A binder for the SnoaL-like domain-containing protein from Actinomadura faces a mixed chemical problem. The site spans helices, strands and loops, with nonpolar side chains lying among polar and charged ones. Covering nonpolar surface is generally favorable, but polar groups that lose their water need new partners.

The target sequence is: MTAEQAVTDAYTAYWDASPRAAVLPREQGRAVLAPYSEPTHTEKLLDGAANWQRKGVEPWGRVIVHVTSVKVNGHYARVTDCQDVSHAGIARARTHQLIPGTAGSPRVEIAADMLQGADGRWRLKQKMLMGNRCEPSRS

The starting binder is a nanobody: QVQLAESGGGLVQPGGSLRLSCSASGGIFFGYIVGWYRQAPGKQRELVASILLFSDGYTNYADSVKGRFTISRDNVEKRVYLEMNNLKPEDTAVYYCNAETWSDQYWGQGTQVTVSS

Structure prediction before any mutation:
């Protein structure tokens, strides 16, 4: 497995884990995120999840990542993702029902920094929403 | 990178009105909770109002502004507004636009609102 493929797999797994973590009690959410996210980013995500829990909302559906670039330099990597968020949205936590009109954009450009730990795992350190002018098929 | 820009602040007399505007580059209003926060000198930043994009079913207001402030959105122009009426000296603060997902938050630079005779 190349370093670029390992980074891509870890990045993809982060997006699968994070909505699951967001609906759990904080300690359990931290445990779910620990393999995929650096501690500082994990706490930021858990703070956001706590705010959503207090507002009675939760993530609905799933994002589809389309990684368009991976640049590895030692134990650091930069990922660019033209993410499809059109099948993800916001639900009321009490009923789990999607709030109509909350689905995301089919093209969301995300940049992410990944760090490789001593255990060899790539974890997300930070991410930035860059815009919505991207093409999912670039590599 | 997503960036938020506030406008519409200024100096106004008690009882007056202002309309704040927040714009976002990069499509930030899709799937986001957008809010206005304020911070007066020496105080903690506090939520003023928030709105869930593309839904009429969620708005949230601080008790101190209910009935006086209205948050709204324009999905075509990708803007969020805070209409502030019957302003009081205690509304004096820097007002910040915030956009958040379940995993992230973005802040504007702030716009000053001063309510004084």
């Amino acid at each position: 497995m190349t370093a670029e493929q390992a980074v891509t797999d870890a990045y993809t797994a982060y997006w699968d884990a994070s909505p699951r973590a967001a609906v759990l009690p904080r300690e359990q959410g931290r445990a779910v995120l620990a393999p995929y996210s650096e501690p500082t980013h994990t706490e930021k995500l858990l703070d956001g999840a706590a705010n959503w829990q207090r507002k009675g909302v939760e993530p609905w559906g799933r994002v589809i990542v389309h990684v368009t670039s991976v640049k590895v330099n030692g134990h650091y990597a930069r990922v660019t993702d033209c993410q499809d968020v059109s099948h993800a949205g916001i639900a009321r936590a009490r009923t789990h029902q999607l709030i109509p009109g909350t689905a995301g954009s089919p093209r969301v450009e995300i940049a992410a920094d990944m760090l490789q730990g001593a255990d060899g795992r790539w974890r997300l350190k930070q991410k930035m929403l860059m815009g919505n002018r991207c093409e999912p098929s670039r590599s | 990178q997503v960036q938020l820009a506030e406008s519409g602040g200024g100096l106004v007399q008690p009882g007056g009105s202002l309309r704040l505007s927040c714009s976002a580059s990069g499509g930030i209003f899709f799937g986001y909770i957008v809010g206005w926060y304020r911070q007066a000198p020496g105080k903690q930043r506090e939520l003023v109002a928030s709105i869930l994009l593309f839904s009429d079913g969620y708005t949230n207001y601080a008790d101190s502004v209910k009935g006086r402030f209205t948050i709204s959105r324009d999905n075509v122009e990708k803007r969020v507004y805070l209409e502030m009426n019957n302003l009081k000296p205690e509304d004096t603060a820097v007002y910040y636009c915030n956009a958040e997902t379940w995993s992230d938050q973005y802040w504007g630079q702030g716009t000053q609102v001063t309510v004084s005779s």

Numbering runs sequentially along each chain and follows no antibody scheme. All structures and effects on binding described here are computed predictions, not measurements. Each design is compared with the parent sequence, the best one so far.

## Design 1: position 52

Swapping leucine 52 to asparagine in CDR2 is predicted to impair binding. Neither version can be placed reliably on the target, so contacts cannot explain the cost of the polar amide. The starting sequence remains the parent.

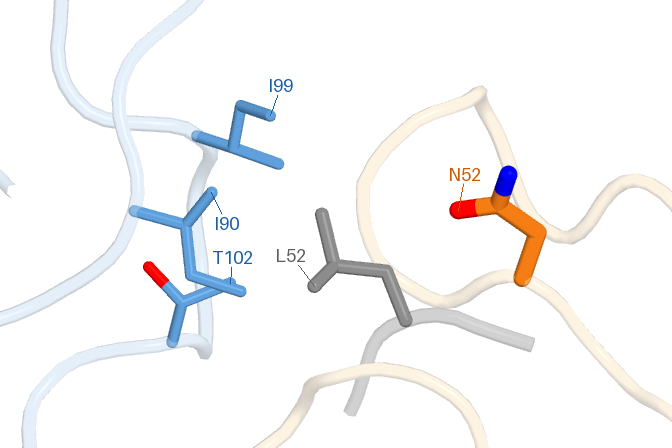
Leucine 52 to asparagine near target Ile90, Ile99 and Thr102, with the old side chain gray, the new one orange and target residues blue. In every panel, a dashed line is a polar contact in that particular model; the discussion ignores those that don't recur across predictions.

## Design 2: positions 33 and 100

Isoleucine 33 to methionine in CDR1 and glutamate 100 to tryptophan in CDR3 are together predicted to impair binding. The binder's placement is still uncertain, and neither swap can be singled out. Both are dropped.

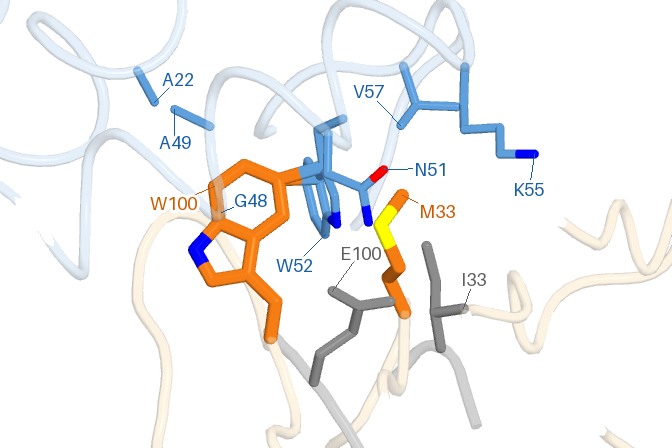
Isoleucine 33 to methionine and glutamate 100 to tryptophan near target Asn51, Trp52 and Lys55.

## Design 3: position 57

In CDR2, glycine 57 to glutamate is predicted to improve binding. A credible complex now emerges, in which the new carboxylate forms a salt bridge with target Arg92 and the Glu57 backbone hydrogen bonds to the same arginine. This charge pairing plausibly helps settle the loop. The design becomes the parent sequence.

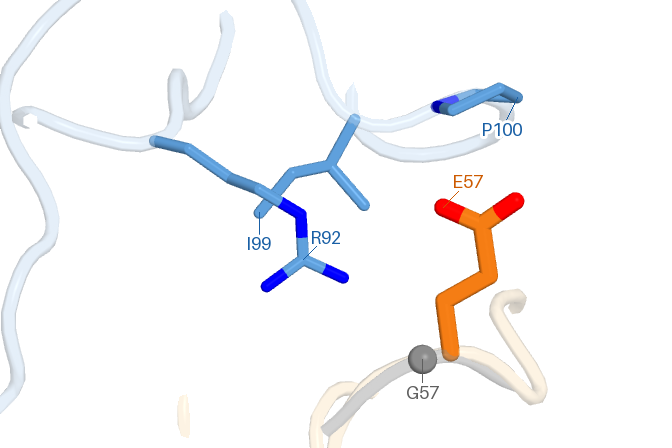
Glycine 57 to glutamate near target Arg92, Ile99 and Pro100.

## Design 4: positions 30, 31, 58 and 106

This design combines phenylalanine 30 to tyrosine and glycine 31 to tryptophan in CDR1, tyrosine 58 to lysine in CDR2, and tyrosine 106 to proline in CDR3. The set is predicted to impair binding severely.

In the parent, binder Tyr58 rests against target Lys55 and Val57, while the other three residues only graze the surface. The variant has no dependable placement. Lysine could repel target Lys55, tryptophan could crowd the interface, or proline could distort the backbone, but these causes cannot be separated. The parent stands.

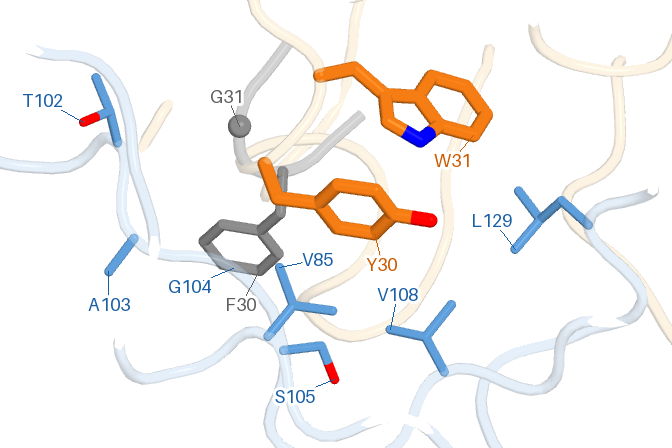
Phenylalanine 30 to tyrosine and glycine 31 to tryptophan near target Val85, Thr102 and Ala103.

## Design 5: positions 30 and 102

Phenylalanine 30 to tyrosine, now paired with tryptophan 102 to tyrosine in CDR3, is predicted to improve binding greatly.

Like the tryptophan, binder Tyr102 sits among target Ser18, Pro19, Ala22, Trp52 and Pro59. It trades contact with target Trp15 for Leu45, and adds a hydrogen bond to Ser18 and a backbone-to-backbone bond with Ala49. A smaller ring with a hydroxyl may suit this largely nonpolar pocket and its serine. Elsewhere, binder Glu100 gains a hydrogen bond to target Asn51, and binder Val2 leaves target Leu129.

Residue 30 only brushes target Ala103 before and after, although without separate tests neither swap can take the credit. Both are carried forward.

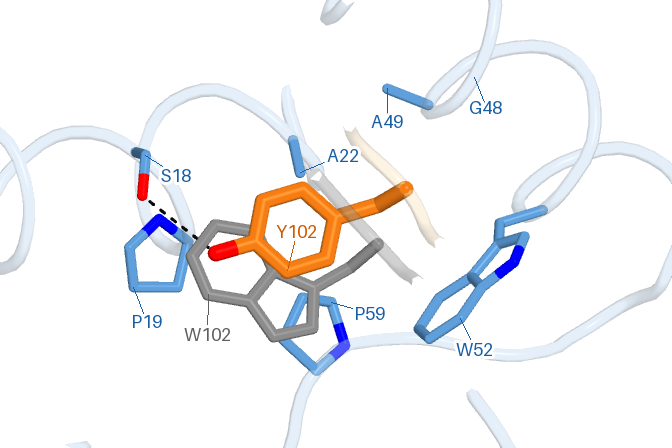
Tryptophan 102 to tyrosine among target Ser18, Pro19, Ala22, Ala49, Trp52 and Pro59.

## Design 6: positions 28, 30, 100 and 101

Isoleucine 28 to threonine and tyrosine 30 to valine in CDR1 accompany glutamate 100 to tryptophan and threonine 101 to isoleucine in CDR3. Together they are predicted to impair binding sharply. The parent's Glu100 hydrogen bonds to target Asn51 and forms a salt bridge with target Lys55, whereas the other three residues make little or no contact. Losing the carboxylate may be why no reliable complex emerges. All four swaps are discarded.

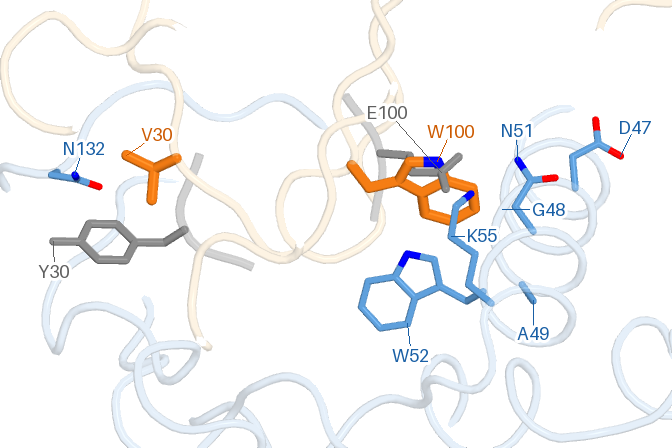
Glutamate 100 to tryptophan and tyrosine 30 to valine, laid onto the parent's pose, near target Asn51, Trp52, Lys55 and Asn132.

## Design 7: position 100

On its own, glutamate 100 to isoleucine is predicted to impair binding severely. A hydrocarbon side chain can neither hydrogen bond to target Asn51 nor pair with target Lys55, and the binder's placement again becomes uncertain. This isolated swap supports the inference that the glutamate is an anchor, and Glu100 stays.

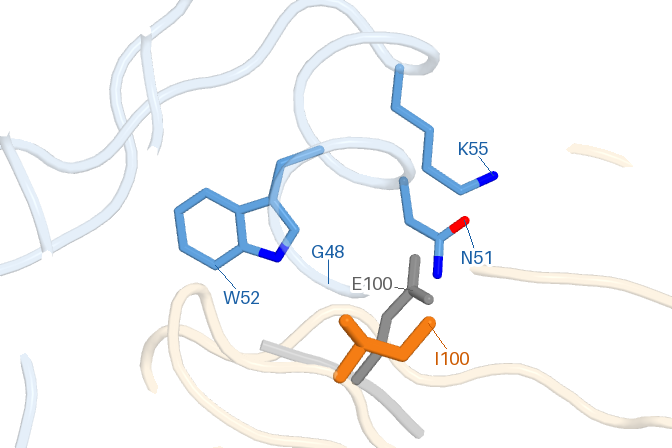
Glutamate 100 to isoleucine near target Gly48, Asn51, Trp52 and Lys55.

## Design 8: position 101

Threonine 101 to tyrosine in CDR3 is predicted to impair binding greatly. The threonine only skims target Gly48 and Trp52, and the variant yields no trustworthy complex, so contacts explain little. There may be no room for a ring here. Threonine is retained.

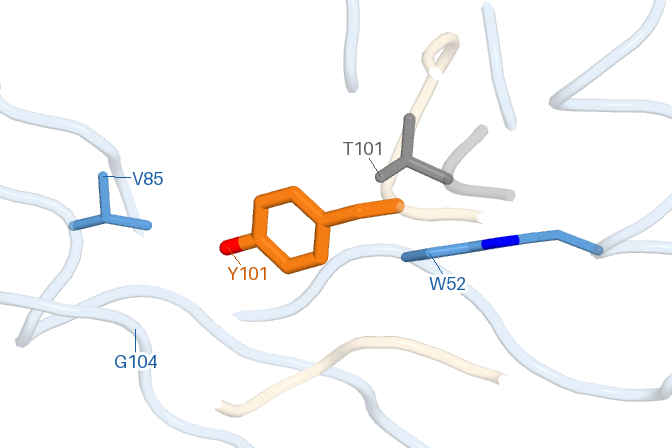
Threonine 101 to tyrosine near target Trp52, Val85 and Gly104.

## Design 9: position 27

With glycine 27 to lysine in CDR1, predicted binding is essentially unchanged. Either residue makes only glancing contact with target Leu129, suggesting a peripheral position where the charge can stay in water. The swap is not kept.

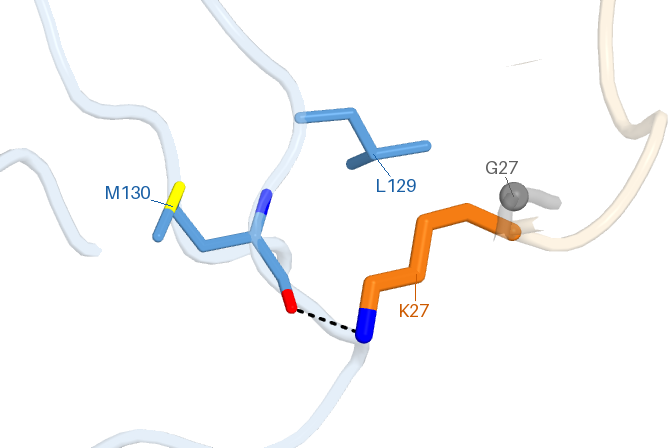
Glycine 27 to lysine near target Leu129 and Met130.

## Design 10: position 103

The CDR3 swap of serine 103 to tyrosine is predicted to impair binding. Serine lies against target Leu45 and hydrogen bonds to target Lys127. Tyrosine keeps the Leu45 contact, adds packing against target Trp15 and Lys127, and bonds to that lysine through its backbone. Despite the added contact, the small hydroxyl side chain appears to fit better, and it stays.

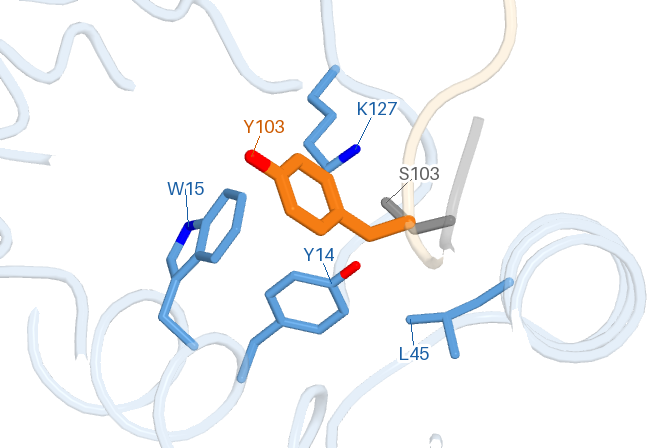
Serine 103 to tyrosine near target Tyr14, Trp15, Leu45 and Lys127.

## Design 11: position 52

Leucine 52 to lysine is predicted to impair binding strongly. Leucine nestles against target Ile99 and Thr102, while lysine meets Val57 and Ile99, probably at the cost of placing a charge on nonpolar surface. Binder Ser55 and Glu57 lose hydrogen bonds to target Pro100 and Arg92, respectively, and binder Leu47 leaves target Lys55. New contacts at target Leu129 and Met130 apparently do not compensate, and the parent is unchanged.

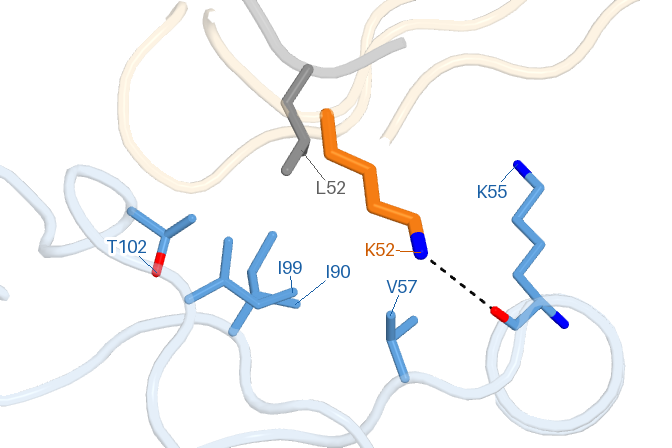
Leucine 52 to lysine near target Val57, Ile90, Ile99 and Thr102.

## Design 12: positions 33 and 52

Combining isoleucine 33 to arginine with leucine 52 to phenylalanine is predicted to impair binding severely. Binder Ile33 lies against target Trp52, whereas arginine brings a positive charge close to target Lys55. Residue 52 shifts from target Ile99 and Thr102 to Ile90.

Binder framework residues Tyr37 and Leu47 lose hold of target Lys55, and binder Glu57 loses its backbone bond to target Arg92, though other contacts form with target Arg92 and Leu129. Repulsion is a plausible cause, but phenylalanine's bulk may contribute. Neither swap is kept.

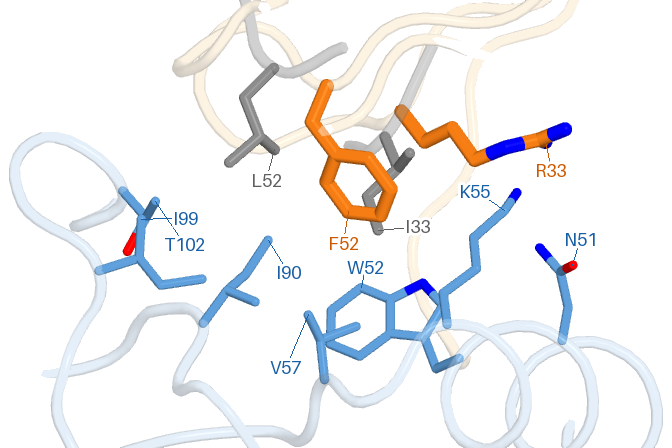
Isoleucine 33 to arginine and leucine 52 to phenylalanine near target Trp52, Lys55, Ile90 and Ile99.

## Design 13: positions 58 and 102

Tyrosine 58 to isoleucine and tyrosine 102 to serine are jointly predicted to impair binding greatly. The binder adopts a different orientation. Residue 58 moves from target Val57 to a patch including Trp15, Ile110 and Leu129, and residue 102 abandons its pocket for a backbone hydrogen bond to target Arg133. One or both rings probably help fix the parent's orientation, and both are retained.

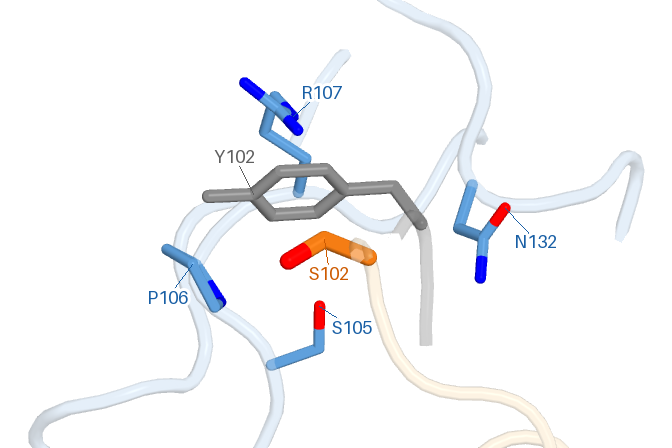
Tyrosine 102 to serine, with the parent laid onto the variant's pose, near target Ser105, Pro106, Arg107 and Asn132.

## Design 14: position 31

Swapping glycine 31 to leucine in CDR1 is predicted to improve binding. Glycine scarcely reaches target Trp52, Ile90 and Thr102, while leucine settles against Val85, Ala88 and Gly89, apparently filling unused space. Binder Val2 and Phe29 now contact target Leu129, and binder Tyr106 hydrogen bonds to its backbone, although binder Glu100 loses its bond to target Asn51. Leu31 joins the parent sequence.

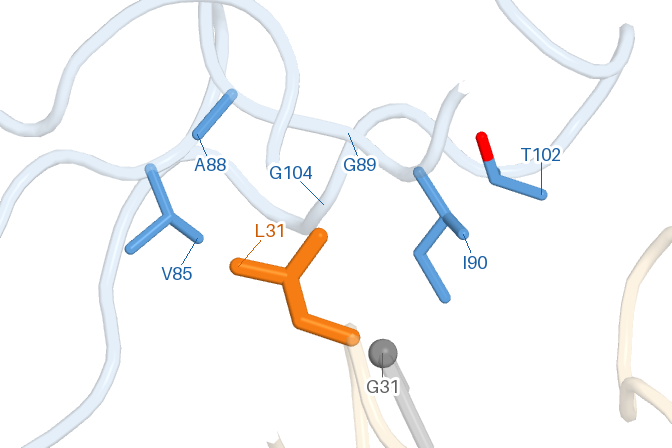
Glycine 31 to leucine near target Val85, Ala88, Gly89 and Ile90.

## Design 15: positions 52, 53, 54 and 105

CDR2 receives leucine 52 to isoleucine, leucine 53 to tryptophan and phenylalanine 54 to asparagine, and CDR3 receives glutamine 105 to glutamate. The combination is predicted to improve binding.

Binder Ile52 extends the leucine's contact with target Ile99 to Ile90 and Thr102. Where phenylalanine only grazes target Pro100 and Gly101, Asn54 hydrogen bonds to target Ser105 and the backbone of Gly101 and Thr102, so an amide seems well matched to this loop. Residue 53 has no consistent contact in either form, and residue 105 stays marginal.

Binder Gln1 also meets target Met130, binder Tyr58 bonds to the backbone of target Lys55, and binder Glu100 regains target Asn51. No swap is isolated, and all four are kept.

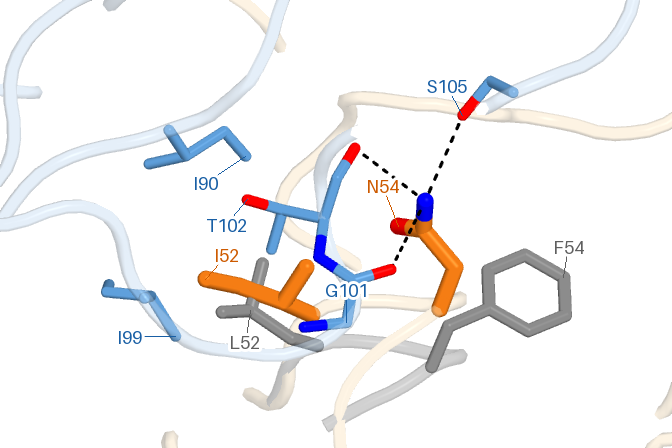
Leucine 52 to isoleucine and phenylalanine 54 to asparagine near target Ile90, Ile99, Gly101, Thr102 and Ser105.

## What the target asks of a binder

Design 15 is the best overall, with a confidently modelled interface and far better predicted binding than the start. It carries Tyr30, Leu31, Ile52, Trp53, Asn54, Glu57, Tyr102 and Glu105.

Its sequence is: QVQLAESGGGLVQPGGSLRLSCSASGGIFYLYIVGWYRQAPGKQRELVASIIWNSDEYTNYADSVKGRFTISRDNVEKRVYLEMNNLKPEDTAVYYCNAETYSDEYWGQGTQVTVSS

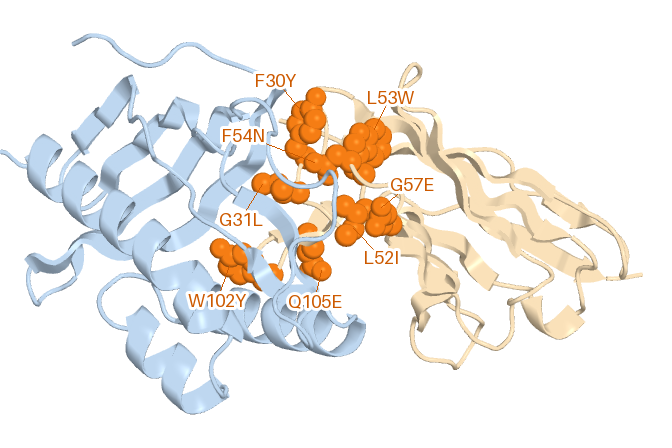
The whole complex, with the target pale blue, the binder pale orange and side chains that differ from the start as orange spheres.

In CDR3, the predictions favor glutamate at 100 facing target Asn51 and Lys55, and tyrosine at 102 in the pocket around target Ser18 and Trp52. Small hydroxyl side chains suit 101 and 103, and binder Asp104 pairs with target Lys127.

In the other loops, they favor aliphatic side chains at 31, 33 and 52, and glutamate at 57 near target Arg92, although its salt bridge is absent from the final model. Tyrosine at 58 and asparagine at 54 add hydrogen bonds to the target's backbone. The preferences at 33, 54, 58 and 102 rest on combined swaps and are less certain.

The predictions argue against removing the carboxylate at 100, putting large rings at 101 or 103, making 52 polar or charged and, more tentatively, bringing positive charge near target Lys55.